Mutations in a minibinder against a bacterial HicA toxin

The site on this type II toxin-antitoxin system HicA family toxin posed a mixed chemical problem. Its strands and neighbouring helix presented hydrophobic side chains to cover, backbone groups to hydrogen-bond, and positive charges to accommodate.

Target sequence: MSALRKLYERIKNNPNQVRFDELRKLLLRAGFKERQPGKGSSHYTYVKGGKLVTVPKHSKPVKAAYVKQVIKALEGELPDE

Starting 77-residue binder: EEKFLIDNNGTTVISAAIIIADENDGFKDFDDFVVKHTDSFNDFAKEEKGKVMTEKELKKAVKKFLLENFGIKFKNQ

Predicted complex (target, then binder):
């Protein structure tokens, strides 16, 4: 199992205390394109193949609700071993 | 122009709702609102499942959903 797949599975199994950079790594490595947030926004948007995912960037861990949305968006998007 | 497919688990609809709130200075607990009402967002996604929309069309549909089902209209929309 690749390091990327291990990260995905760890986060899927425990969506608490997940940092923005961990989710960003998964999304970018899965081929999502990142959009910078609009003026005054902390929400980064990721787009791939008709999928739209938004994630807030803060120094604090990302709320589990956002983590779960990212994990769902990544289903079938990570490369096989 | 990028097109979006309404998916089975409501992720695209939910993400669009968060973007709309963020663009319009939505109430500070809107992400908690979405979590509380996830079933309603998922039901809307199921009704719209398989539709392909531009981002503008998607936002319009989600704004209508928020207004009709929750009475939510953001100050600047």
């Amino acid at each position: 199992m690749s390091a990327l797949r291990k990260l995905y599975e760890r986060i899927k199994n425990n969506p608490n205390q997940v940092r923005f950079d961990e989710l960003r790594k998964l999304l970018l490595r899965a081929g999502f394109k990142e959009r910078q947030p609009g003026k005054g926004s902390s929400h980064y948007t990721y787009v791939k193949g008709g999928k739209l995912v938004t994630v807030p960037k803060h120094s604090k861990p990302v709320k589990a609700a956002y983590v779960k949305q990212v994990i769902k968006a990544l289903e079938g998007e990570l490369p096989d071993e | 122009e990028e097109k979006f497919l309404i998916d089975n688990n409501g992720t695209t609809v939910i993400s669009a709702a968060i973007i709309i709130a963020d663009e319009n200075d939505g109430f500070k607990d809107f992400d908690d609102f979405v979590v509380k009402h996830t079933d309603s967002f998922n039901d809307f996604a199921k009704e719209e499942k398989g539709k392909v929309m531009t981002e503008k069309e998607l936002k319009k549909a989600v704004k209508k959903f928020l207004l009709e089902n929750f009475g939510i209209k953001f100050k600047n929309q």

Initially, the binder's first strand met target Val47 and Gly50 to Leu52, its first helix lay across Leu52 to Thr54, and acidic residues on its other helices paired with target Lys63 and Arg35. All structures and binding outcomes were computational predictions, not measurements.

Trial 1. Predicted engagement of the target by the F4Q variant waned relative to the starting design. Phe4, on the binder's first strand, had rested against target Val47, Gly50, Lys51 and Leu52, whereas glutamine only grazed Gly50. Binder Asn9 also left target Lys72. A polar amide was probably a poor cover for this largely nonpolar patch, and Phe4 was kept.

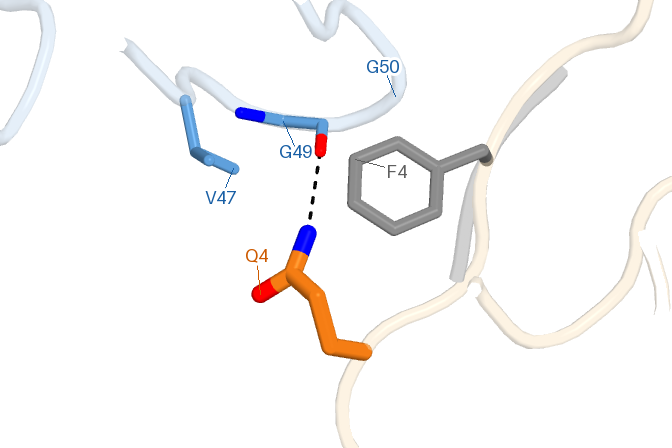
F4Q near target Val47, Gly49 and Gly50, with the old binder overlaid on the new pose, the old side chain gray, the new one orange and target residues blue. In every panel, a dashed line is a polar contact in that particular model; the discussion ignores those that don't recur across predictions.

Trial 2. With I14A and D22L, both in the first helix, modelled binding stayed about the same. Position 14 brushed target Gln69 either way. Leu22 still touched target His43 but lacked the aspartate's hydrogen bonds to Ser41 and His43, suggesting that these were dispensable or that their loss was offset. Neither mutation was retained.

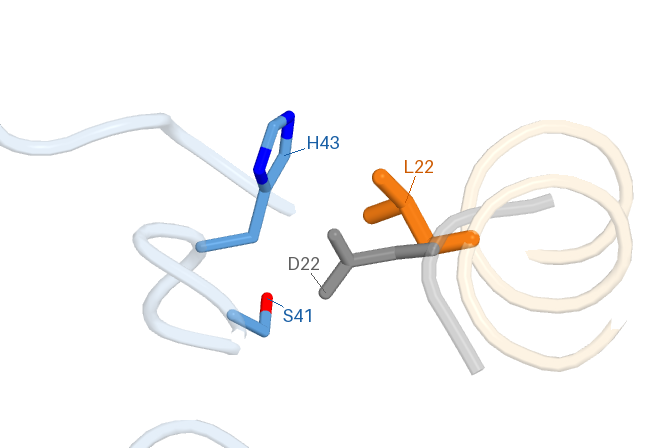
D22L beside target Ser41 and His43.

Trial 3. Following L5I, predicted affinity increased. This strand residue kept its backbone hydrogen bond to target Gly50 and now also packed against it. Isoleucine's β-branched side chain favors strand geometry and may have steadied the pairing, although binder Asn9, Ile18 and Asp22 lost packing with target Lys72, His43 and Ser41, respectively. This became the best design so far.

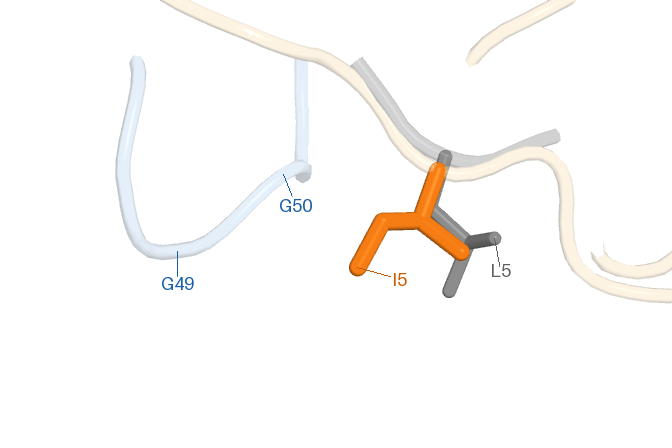
L5I beside target Gly49 and Gly50.

Trial 4. When T11V and D31Y were made, predicted recognition deteriorated. In the first helix, position 11 kept target Val53 and traded Ala73 for Lys72. In the second, Tyr31 packed against target Ala65 and Tyr66 and hydrogen-bonded to their backbone, but forfeited Asp31's salt bridge to Lys63. Losing that charge pair was a plausible cost, though this trial did not separate the mutations. The pair was discarded.

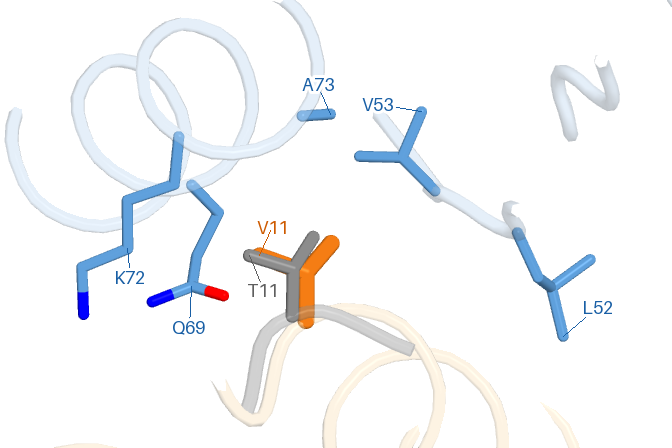
T11V among target Val53, Gln69, Lys72 and Ala73.

Trial 5. Modelled engagement by the F4Y, A16V variant fell sharply. Tyr4 covered the same target residues as phenylalanine, and first-helix position 16 still only skimmed target Leu52. Despite gains elsewhere, binder Glu2 lost its salt bridge to target Arg35, and binder Thr12 lost its packing and hydrogen bond with Leu52. The added hydroxyl or the bulkier valine may have shifted the fit; neither was kept.

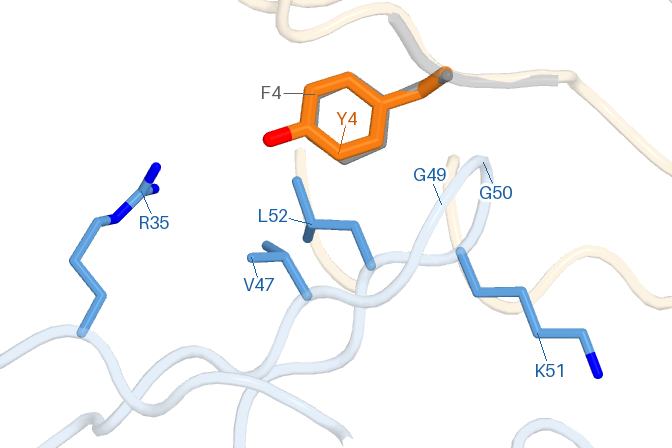
F4Y near target Arg35, Val47, Gly50, Lys51 and Leu52.

Trial 6. For F4E with N9D, computed binding deteriorated greatly relative to the best design so far. Neither Glu4 nor the loop residue Asp9 held a stable target contact, and binder Ile5 lost its backbone bond to target Gly50. Burying a carboxylate in place of the ring was probably too costly, even near lysines, though Asp9 may have contributed. Both were dropped.

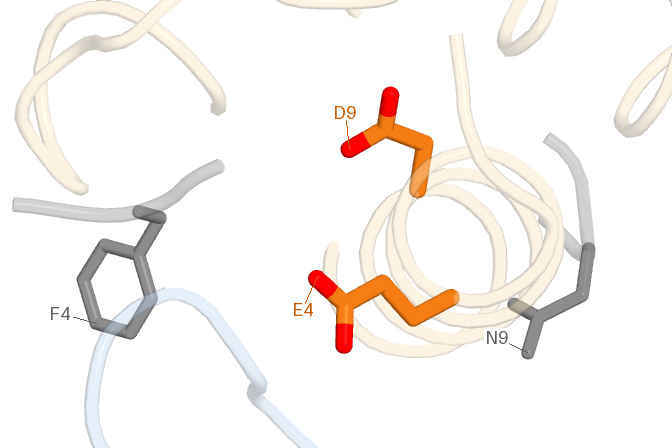
F4E and N9D, with the old binder overlaid on the new pose and no target residue near enough to draw.

Trial 7. After F4M and T11S, expected affinity decreased steeply. Met4 retained only Gly50 of the target patch, and Ser11 lay against target Gln69 instead of Val53 and Ala73. Binder Glu2's bridge to target Arg35 also disappeared. Reduced nonpolar coverage at either position could have been responsible, and the variant was set aside.

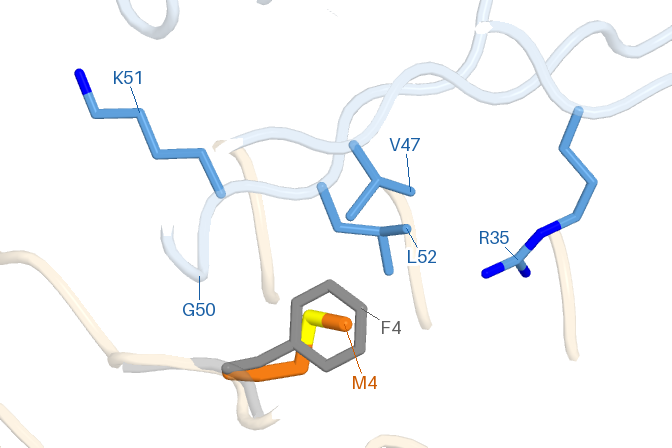
F4M near target Arg35, Val47, Gly50, Lys51 and Leu52.

Trial 8. Once I19V was made, predicted recognition worsened. Ile19, in the first helix, had spanned target Leu52 and Thr54, while valine reached only Thr54. The extra carbon apparently helped to cover Leu52, and isoleucine stayed.

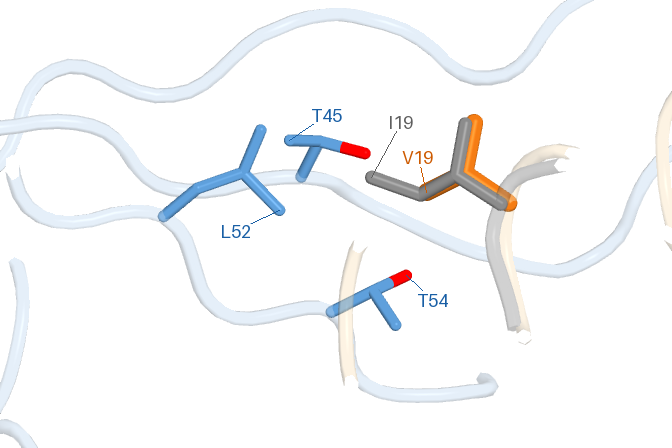
I19V beside target Thr45, Leu52 and Thr54.

Trial 9. Computed engagement by the L58E variant waned markedly. Leu58, in the third helix, had only a glancing contact with target Leu52, and its loss hardly explained the result. A charge here may have disturbed the binder's own packing, consistent with binder Thr12 losing its hydrogen bond to target Leu52 and Ile18 leaving target Thr54. Leucine was retained.

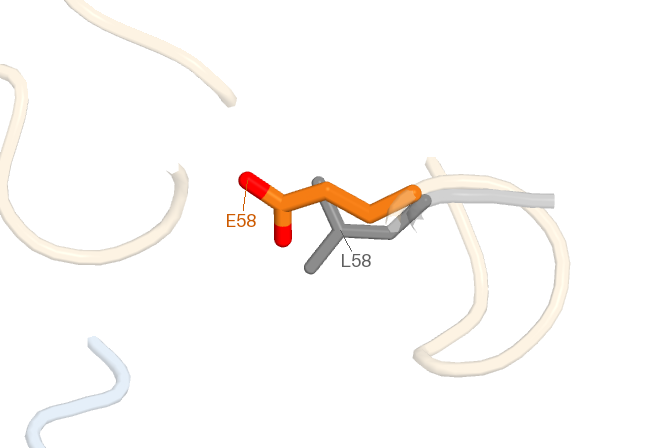
L58E, with the old binder overlaid on the new pose and no target residue within drawing range.

Trial 10. With S15T and D31S, modelled binding deteriorated greatly. First-helix Ser15 had hydrogen-bonded to the backbone of target Leu52 and Thr54; threonine kept only the Leu52 bond, and binder Thr12 lost its hold on Leu52. Ser31 still touched target Tyr66 but neither hydrogen-bonded to it nor paired with Lys63. Crowding by the new methyl group, the missing charge, or both may have mattered. Neither mutation was adopted.

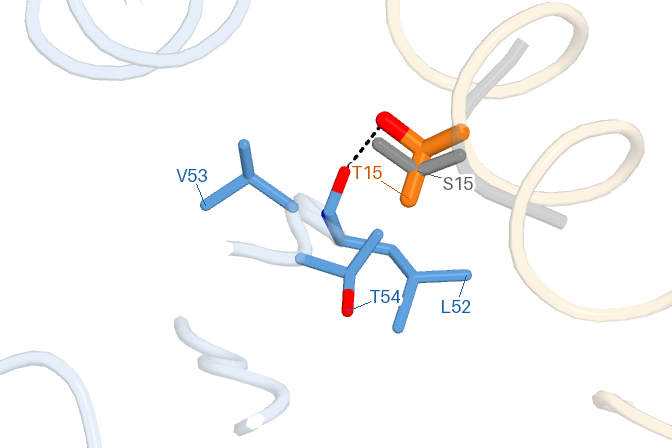
S15T against target Leu52, Val53 and Thr54.

Trial 11. Following F4M alone, predicted affinity decreased. Methionine made only marginal contact with target Val47, Gly50 and Leu52, and binder Glu2 again lost its bridge to target Arg35. Hydrophobicity without the flat ring seemed insufficient, and Phe4 remained. The larger decline in trial 7 suggested that T11S had added a cost there.

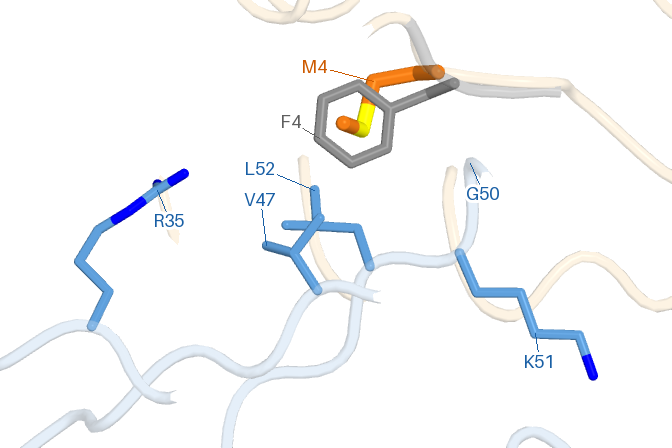
F4M beside target Val47, Gly50, Lys51 and Leu52.

Trial 12. When I5H and T11S were introduced, computed recognition declined. His5 preserved the backbone bond and packing with target Gly50. Ser11 hydrogen-bonded to the backbone of target Gln69 but gave up Val53 and Ala73, and binder Ser15 stopped packing against target Leu52. This again suggested a role for nonpolar contact at position 11, although histidine could have shared the blame. Both were rejected.

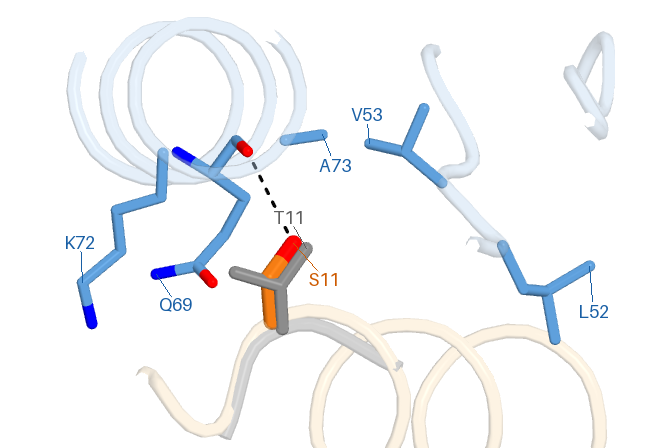
T11S among target Val53, Gln69, Lys72 and Ala73.

Trial 13. Predicted engagement by the S15K, F27H variant dropped sharply. The complex could not be modelled reliably, so contacts offered no explanation. Loop residue Phe27 had made no lasting target contact, whereas Ser15 had sat close against the target strand, making the long lysine the likelier, though unproven, cause. Neither was carried forward.

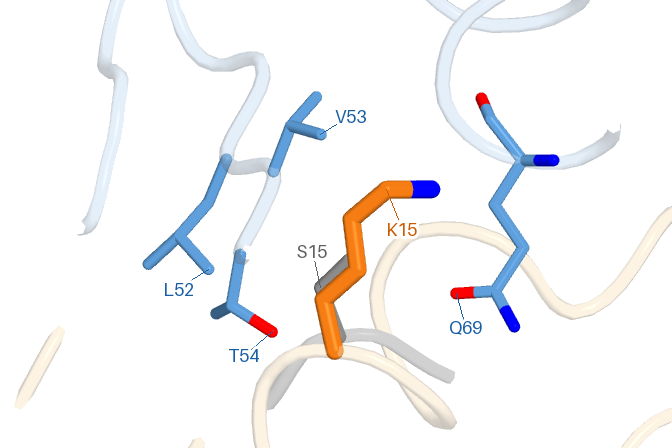
S15K near target Leu52, Val53, Thr54 and Gln69.

Trial 14. For E55D, modelled binding deteriorated relative to the best design so far. Either acid at this third-helix position formed a salt bridge with target Arg35, so the contacts did not explain the difference. The shorter aspartate may have paired with poorer geometry. Glu55 was kept.

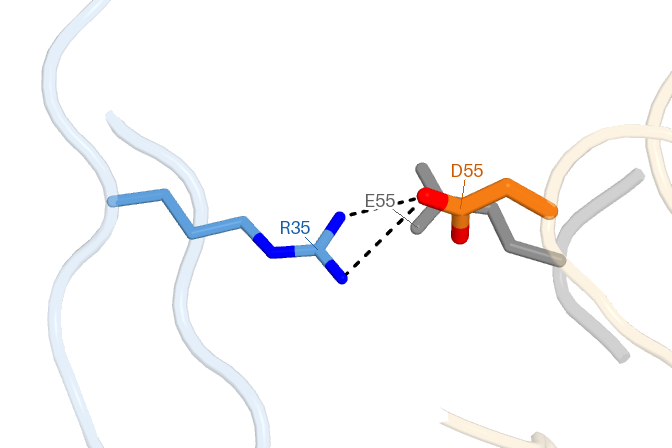
E55D beside target Arg35.

Trial 15. After D7E and T11V, expected affinity increased. Loop residue 7, previously without stable contact, now lightly touched target Lys51, and Val11 packed against target Val53 and Lys72 instead of Val53 and Ala73. Valine may have suited these aliphatic surfaces, and glutamate may have brought its charge nearer Lys51, but neither was tested alone. The result also pointed to D31Y as the likely liability in trial 4. Both mutations joined L5I in the best design so far.

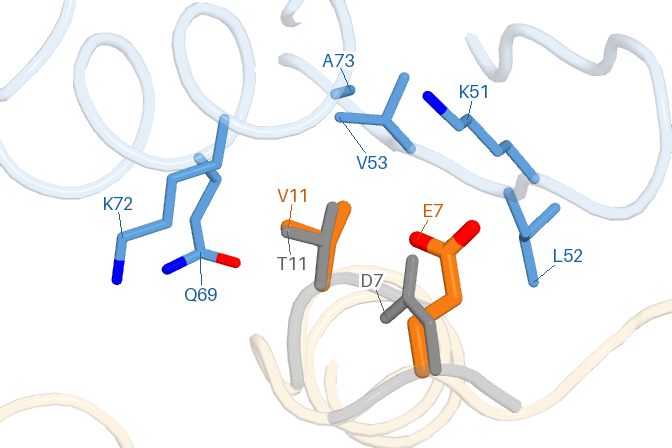
T11V and D7E near target Lys51, Val53, Lys72 and Ala73.

Trial 16. When F27L and K49V were added, predicted recognition continued essentially unaltered. Of these loop residues, Leu27 gained contact with target His43 as binder Asp22 lost it, while position 49 remained uninvolved. One contact may simply have replaced another, and the pair was not retained.

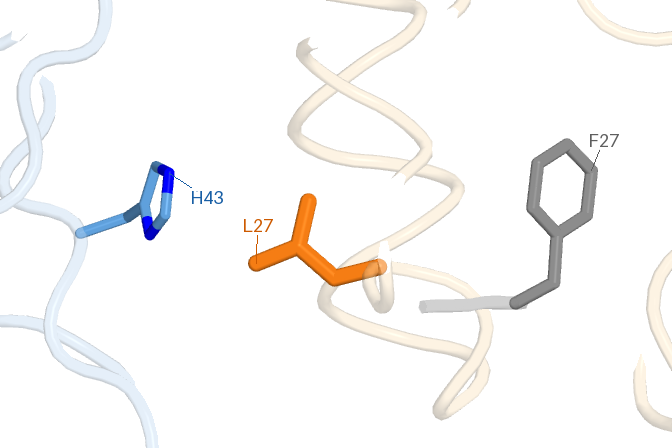
F27L beside target His43, with the old binder overlaid on the new pose.

Trial 17. Modelled engagement by the V11R variant waned greatly. Arg11 touched target Val53, Gln69 and Ala73 but not Lys72. Despite gains near target Ser41 and His43, binder Thr12 lost its hydrogen bond to target Leu52, and Ile14 and Ile18 lost packing with target Gln69 and Thr54. A bulky cation near Lys72 probably displaced the helix, and valine was kept.

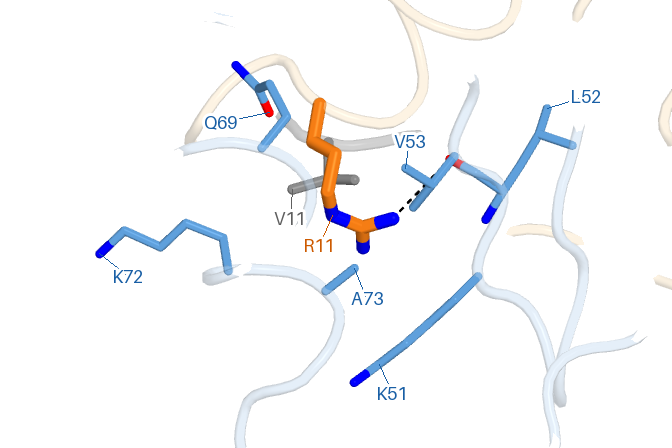
V11R among target Val53, Gln69, Lys72 and Ala73.

The best design overall came from trial 15 and carried L5I, D7E and T11V. It was predicted to bind far better than the starting design, with a confidently modelled interface.

Final sequence: EEKFIIENNGVTVISAAIIIADENDGFKDFDDFVVKHTDSFNDFAKEEKGKVMTEKELKKAVKKFLLENFGIKFKNQ

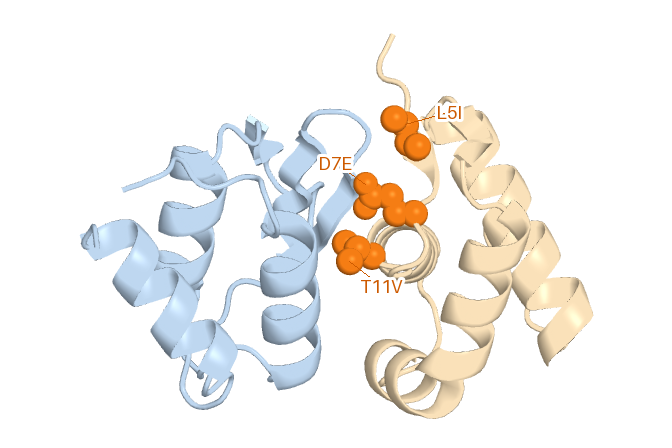
The final complex, with the target pale blue, the binder pale orange and the side chains changed by L5I, D7E and T11V as orange spheres.

The predictions favored a closely fitted nonpolar surface around target Val47, Leu52 and Val53. On the binder's strand, this meant phenylalanine at position 4 and isoleucine at 5, whose backbone paired with target Gly50. On its first helix, it meant a compact hydrophobic residue at 11 (valine, alongside loop Glu7), isoleucine's reach at 19, and small hydroxyl-bearing residues, Thr12 and Ser15, hydrogen-bonded to the target backbone. Around this core, binder Asp31 and Asp32 paired with target Lys63, and glutamate was preferred to aspartate at 55, opposite target Arg35. Binder positions 14, 22, 27 and 49 appeared more tolerant in the pairs that left predicted binding unchanged. The predictions disfavored replacing Phe4, shortening Ile19 or Glu55, and placing arginine at 11 or glutamate at 58. On the weaker evidence of paired mutations, they also disfavored serine at 11, enlarging Ser15 and removing the charge of Asp31.